The target was the gamma-butyrobetaine hydroxylase-like N-terminal domain-containing protein.

Target sequence: MTTKHRPTEIHLHQKSRVLELVYDNGVRHKLPCEFLRVYSPSAEVTGHGPGQEVLQLGKEDVNINAIEPVGNYAVKLVFSDGHDTGIFDWNYLYRMGEDQDALWQKYLKRLADAGHQRKVN

Starting nanobody, numbered sequentially along the chain: ELQLVESGGGLVQAGGSLTVSCAASGDVTGIIRMGWSRQAPGKERELVAEILNGGLKVYADTVKGRFTISRDNAKNTLYLQMNSLKPEDTAMYYCAATPLKRGRRKTHWGQGTQVTVSG

Predicted starting complex, target first:
Amino acid sequence: MTTKHRPTEIHLHQKSRVLELVYDNGVRHKLPCEFLRVYSPSAEVTGHGPGQEVLQLGKEDVNINAIEPVGNYAVKLVFSDGHDTGIFDWNYLYRMGEDQDALWQKYLKRLADAGHQRKVN
Amino acid sequence: ELQLVESGGGLVQAGGSLTVSCAASGDVTGIIRMGWSRQAPGKERELVAEILNGGLKVYADTVKGRFTISRDNAKNTLYLQMNSLKPEDTAMYYCAATPLKRGRRKTHWGQGTQVTVSG
């Protein structure tokens, strides 16, 4: 796997529950912890293949407790709800940031189709 | 055995600057994470800043733009430059390093250096 963009800094915003990444090409992304949690690249979330994804509910208040390096290509995010099985490689994190709005709208549509209402405020 | 010794703490006025250092000695191989955490009286220890293997720097939002972490690999010494200090930064500052040996991780901690910000 060829890493195209490497982060140089991470800023962990605990109050707003945001992971901010600054990349070597100058791009800066602010990724909500909920967004990262519901799109975690873990079998718990992705299931056993395309079309088997497991809709994640009730993650509005999730924070990141720890960031653990995996080689030089990824991090494991340890979430406050106990989820720690997703390995976020740099290319995946970059794509999440670039496609954030589209992916978020897709998640909201999945919630609506399932009849789930996100916690307001 | 990996040993971590902090230095450079002290009393400083609000708005001032201070640099704390952490010298690593003994078995310094395989460190995948090295950083600073702090603990104020009656509070839980919290991450301040760390450097991951490969040079990636992680900062808590409470110190963003005021603190800079750096490492001198030749000297096995970690630095935290603290600018624009606030009374809320008063804490014991601990150096931590995590070696990875045969798939196992164990974080080692120093004894800490006190930083007190008055005014």

All structures and outcomes here are computed predictions, untested in the lab.

The first variant, N53M with V58W, was predicted to bind far worse than the start. In the binder's CDR2 loop, Asn53 had hydrogen-bonded to target Asn72, and Val58 had rested against target Ile10. Methionine gives up the amide and tryptophan adds bulk, so either could have hurt, but the variant had no reliable placement to inspect.

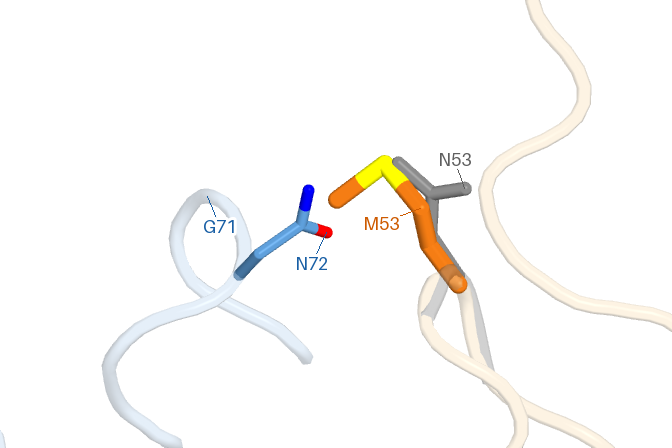
N53M overlaid on the earlier pose near target Gly71 and Asn72, with the old side chain gray, the new one orange and target residues blue. Each close-up shows one of several predicted models, with close polar atoms joined by dashes; only those that persist from model to model count as bonds in the text.

I32V with L56F came out far behind in the prediction. Binder Ile32, in CDR1, had touched target Pro69, while Leu56 had nestled among target residues Pro7 to Ile10 and Trp90. The new binding mode was uncertain, though a rigid ring may fit that niche poorly.

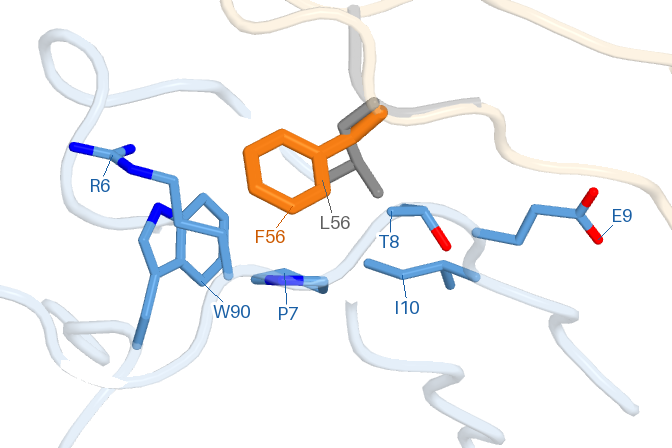
L56F overlaid on the earlier pose, with target Arg6 to Ile10 and Trp90.

Pairing G54K with V58M was predicted to be strongly deleterious, and no dependable complex emerged. Binder Gly54 had only grazed target Asn72. Losing glycine's flexibility might have strained the loop, or methionine might have been too long for valine's place against target Ile10.

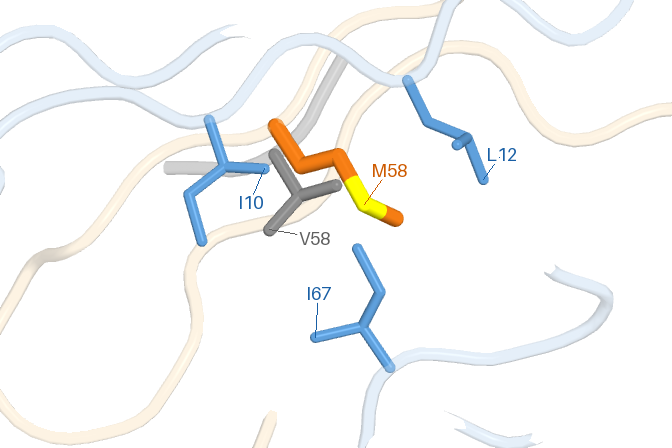
V58M with target Ile10, Leu12 and Ile67.

With I32W and R105N, the nanobody was predicted to bind much worse. Its CDR3 residue Arg105 had formed a salt bridge with target Glu68 and a hydrogen bond to the backbone of Pro69. Asparagine lacks that charge and reach, and tryptophan could have crowded Pro69, but the pose was too uncertain to tell.

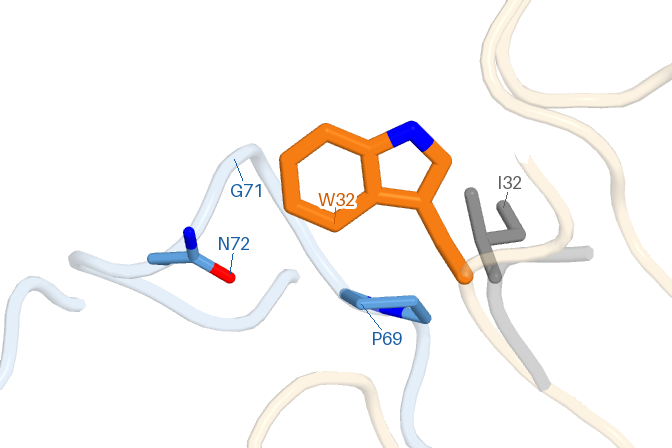
I32W with target Pro69, Gly71 and Asn72.

I32V with L100E came out ahead in the prediction and replaced the start as the incumbent, the design on which further edits were made. Binder Val32 kept isoleucine's contact with target Pro69, while neither leucine nor glutamate at CDR3 position 100 steadily touched the target. These contacts did not explain the gain, but the tolerance of Val32 cast suspicion on L56F in the earlier pairing.

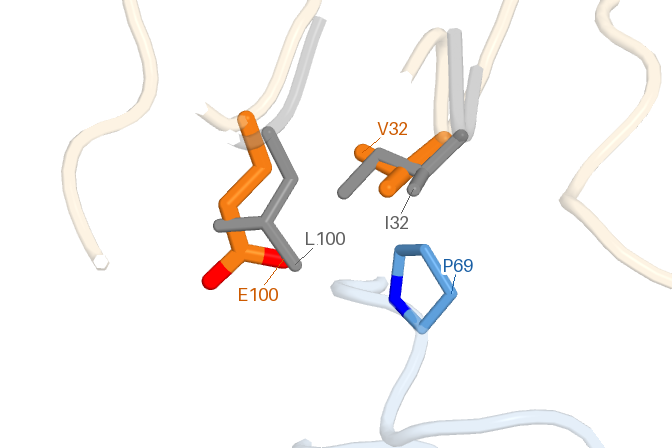
I32V and L100E with target Pro69.

The prediction put L52I with L56W far behind the incumbent, without a trustworthy pose. Binder Leu52 had leaned on target Pro69, and isoleucine's different branching could have disturbed that fit. Tryptophan, like phenylalanine, may have been too bulky for Leu56's niche beside target Trp90.

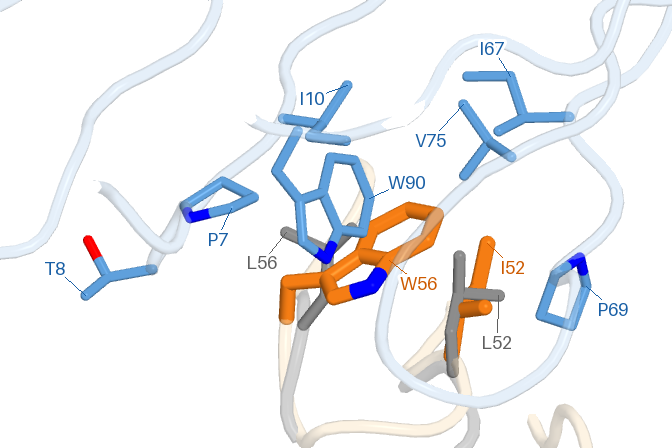
L56W and L52I with target residues including Ile10, Pro69 and Trp90.

K57W plus V58F was predicted to bind far worse. Binder Lys57 had paired its backbone with those of target Thr8 and Ile10, as neighboring strands do. Such bonds need no particular side chain, which made the larger residue at 58 a plausible culprit, although no reliable structure confirmed it.

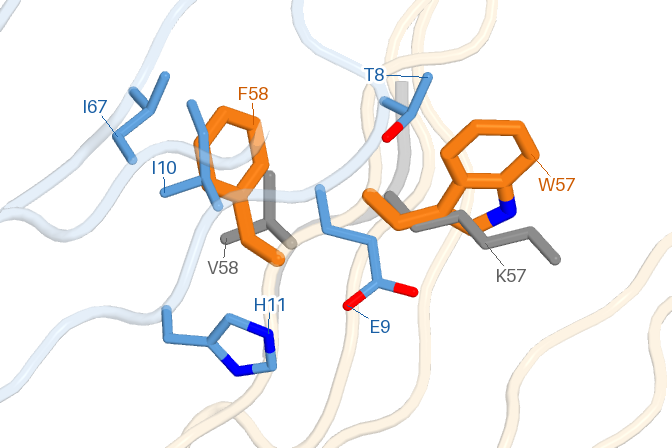
K57W and V58F overlaid on the earlier pose, with target Thr8 to His11 and Ile67.

Combining V58W with R105K was predicted to be highly deleterious and left the binding mode unresolved. Lysine preserved the positive charge that had faced target Glu68, so the more drastic change was again extra bulk where binder Val58 had met target Ile10.

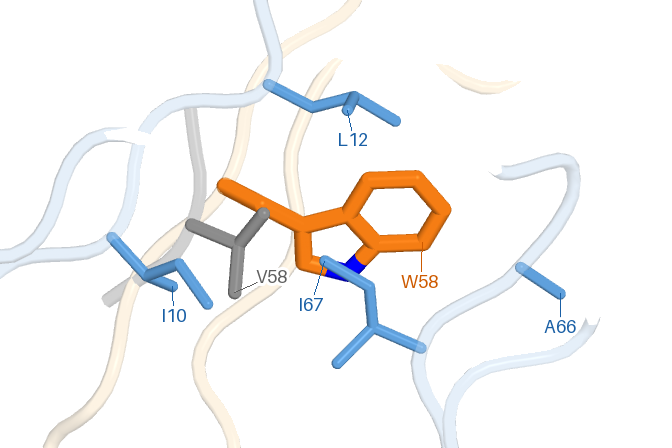
V58W with target Ile10, Leu12, Ala66 and Ile67.

L56N with R105P fell far behind in the prediction and could not be placed with confidence. Asparagine made a largely hydrophobic contact near target Trp90 polar, while proline removed the charge facing target Glu68 and constrained CDR3. Either could have contributed.

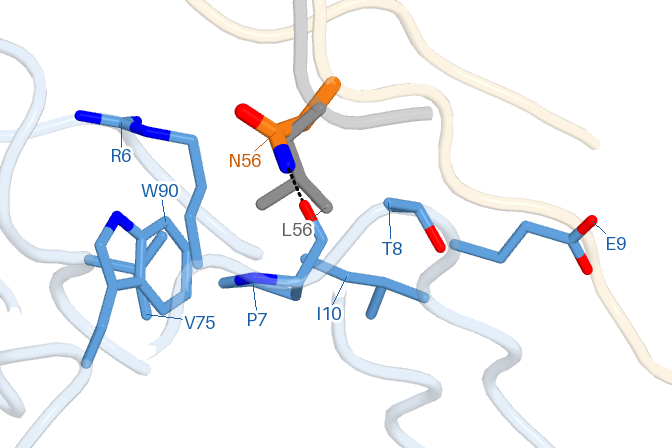
L56N with target Arg6 to Ile10, Val75 and Trp90.

R33K with G55D was predicted to bind better, and this variant became the incumbent. Binder Lys33 kept the hydrogen bond to target Ile67's backbone and the salt bridge to Glu68 that arginine had made in the previous incumbent. Asp55, like glycine, only brushed target Thr8. The visible change was at binder Asn53, which gained contact with target Pro69 and a hydrogen bond to the backbone of Gly71. CDR2 may have settled more closely, though neither edit could be credited alone.

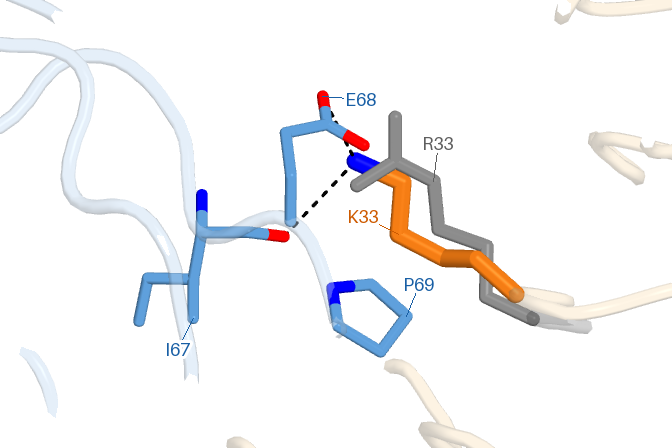
R33K with target Ile67, Glu68 and Pro69.

Together, V32I and D55E were predicted to be neutral, so the incumbent stayed. Binder Ile32 still met target Pro69, and Glu55 remained at the fringe near target Thr8. Binder Asn53 lost its Pro69 contact at no evident cost.

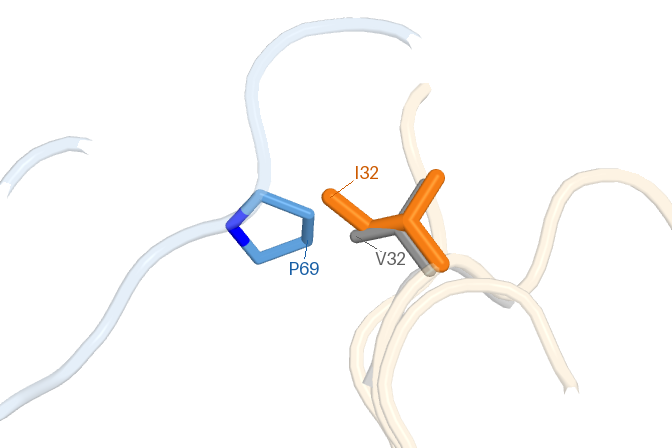
V32I with target Pro69.

A variant carrying V58F and Y59G was predicted to bind much worse. Binder Tyr59 had lain against target His11 and made backbone hydrogen bonds with Ile10 and Leu12. No credible pose remained, but glycine could have loosened this pairing as well as removing the ring, and position 58 had again been enlarged.

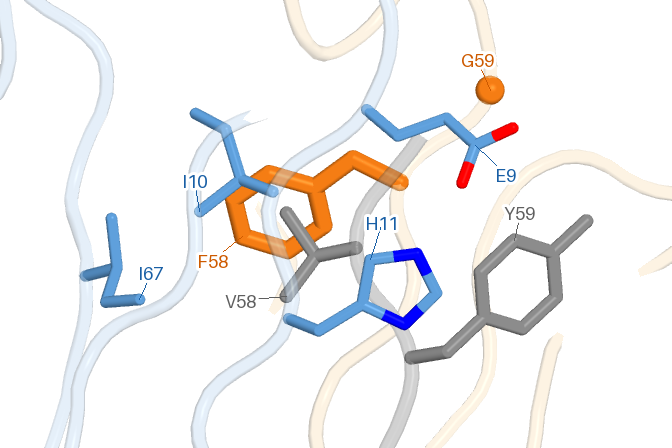
V58F and Y59G with target Glu9, Ile10, His11 and Ile67.

D55V with K101R came out level in the prediction and was not kept. Valine at binder position 55 skimmed target Thr8 as aspartate had, and neither residue at 101 held a steady contact. The charge at 55 therefore seemed dispensable.

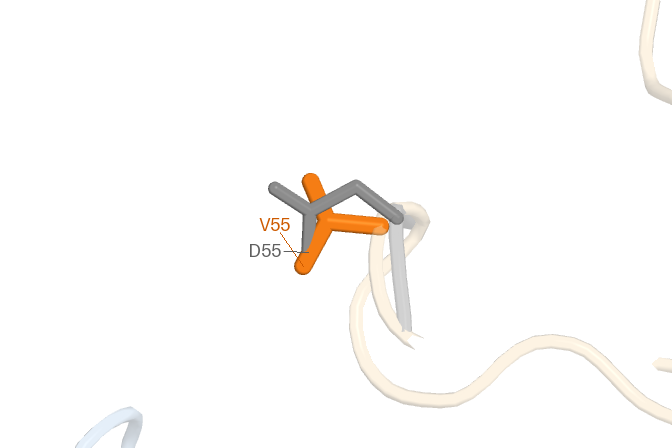
D55V, with no target residue close enough to draw.

E50T with L56I was predicted to be neutral, leaving the incumbent in place. Binder position 50 lost a marginal contact with target Ile67. Ile56 retained target Pro7, Ile10 and Trp90 but traded Thr8 and Glu9 for Arg6, which also formed a salt bridge with binder Asp55. Binder Asn53 slipped off target Pro69. The niche apparently accepted another aliphatic side chain of leucine's size.

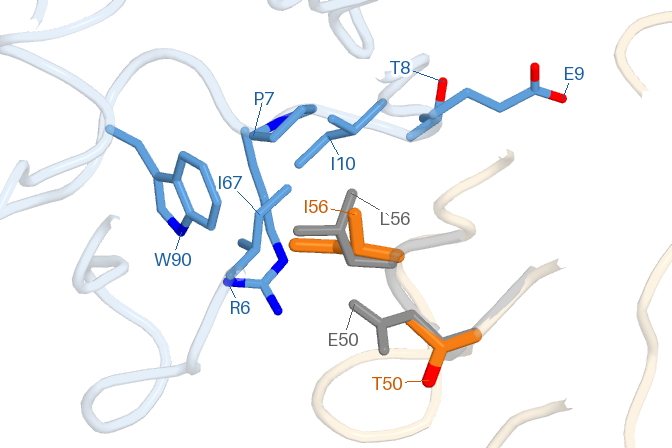
L56I and E50T with target Arg6 to Ile10, Ile67 and Trp90.

Predicted binding was about unchanged for L56I with R105S, and neither edit was carried forward. The shifts at binder positions 53, 55 and 56 recurred, while Ser105 lost arginine's bonds to target Glu68 and Pro69. Arg105 thus appeared replaceable here, perhaps because binder Lys33 still paired with Glu68 or the new bridge to target Arg6 compensated.

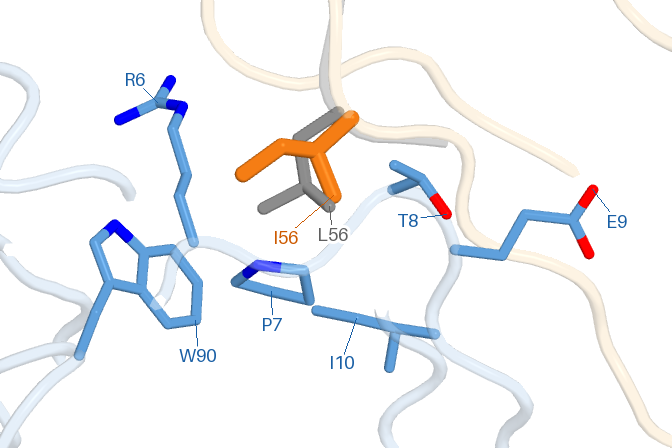
L56I with target Arg6 to Ile10 and Trp90.

V32G with D55L was predicted to be deleterious. Without a side chain, binder position 32 scarcely reached target Pro69, and binder Arg105 lost its hydrogen bond to that proline's backbone. Leu55 stayed peripheral, so the missing valine was the likelier cause.

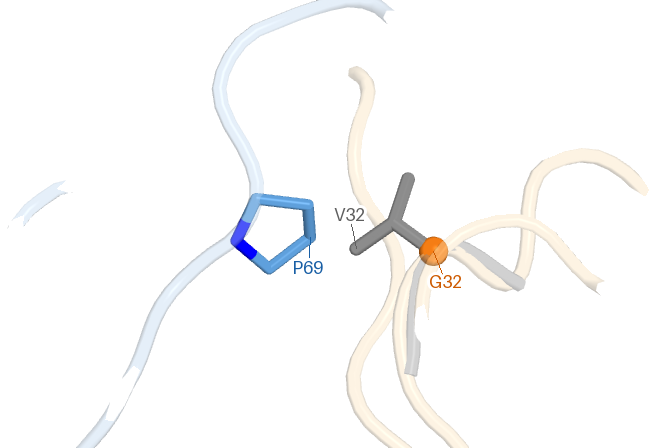
V32G with target Pro69.

K33Y with R105V came out far behind in the prediction. Binder Tyr33 lay against target Pro69 but lost lysine's bonds to Ile67 and Glu68, and Val105 made no lasting contact. Binder Asn53 shifted its packing from target Pro69 to Asn72, Asp55 gained a bridge to target Arg6, and Lys57 lost its backbone bond to target Thr8. Removing both positive partners of Glu68 plausibly cost more than removing one.

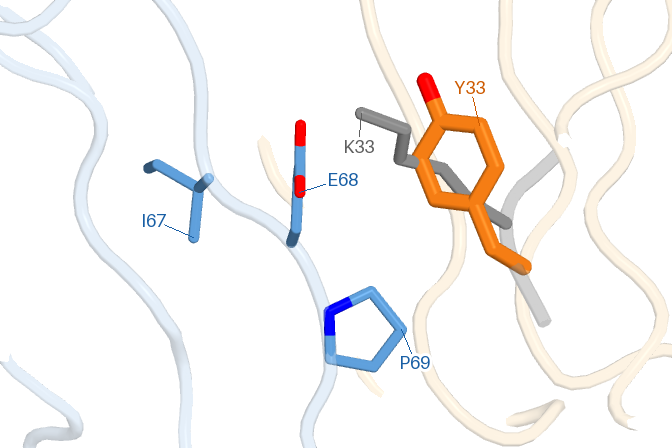
K33Y with target Ile67, Glu68 and Pro69.

T29S with D55V was predicted to bind about as well as the incumbent and was not adopted. Binder position 29 had no stable target contact before or after, and position 55 again only grazed target Thr8.

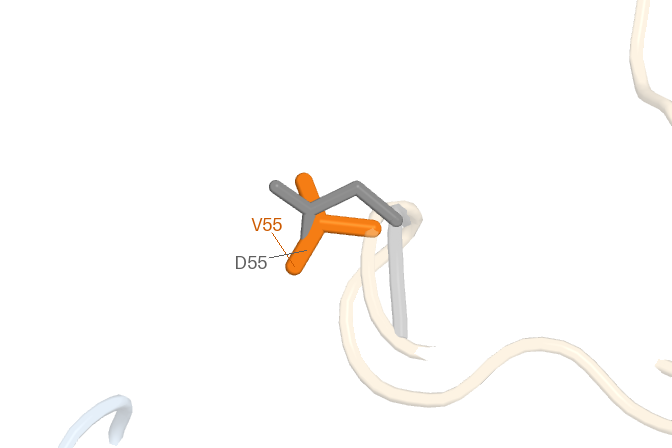
D55V, with no target residue near enough to be shown.

The best design overall carried I32V, R33K, G55D and L100E. It was predicted to bind far better than the start, with a confidently modelled interface.

Final sequence: ELQLVESGGGLVQAGGSLTVSCAASGDVTGIVKMGWSRQAPGKERELVAEILNGDLKVYADTVKGRFTISRDNAKNTLYLQMNSLKPEDTAMYYCAATPEKRGRRKTHWGQGTQVTVSG

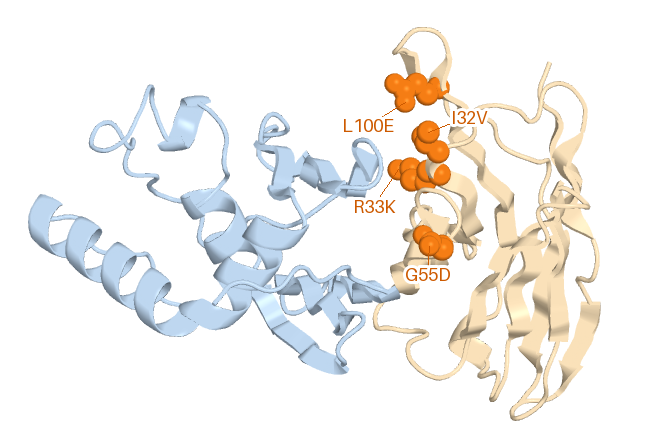
The final complex, with the target pale blue, the binder pale orange and side chains that differ from the start as orange spheres.

For this target, the predictions favored a binder that pairs its backbone at Lys57, Tyr59 and Asp61 with the target strand from Thr8 to Leu12. Along that strand, they favored leucine or isoleucine at binder position 56, beside target Trp90, and a compact valine at 58, against target Ile10. Binder Tyr59 and Lys64 covered target His11, with Lys64 also bridging to target Glu20, although position 64 was never varied.

Around target Pro69, the favored arrangement had valine or isoleucine at binder position 32, leucine at 52, and asparagine at 53 to hydrogen-bond with target Gly71 and Asn72. It also kept a positive side chain at 33 facing target Glu68, with Arg105 as a more expendable partner. Binder position 55 was permissive. Since edits came in pairs, individual blame remains an inference, but the predictions argued against enlarging 58, putting aromatic or polar residues at 56, stripping 32 or 59 to glycine, and leaving target Glu68 without a positive partner.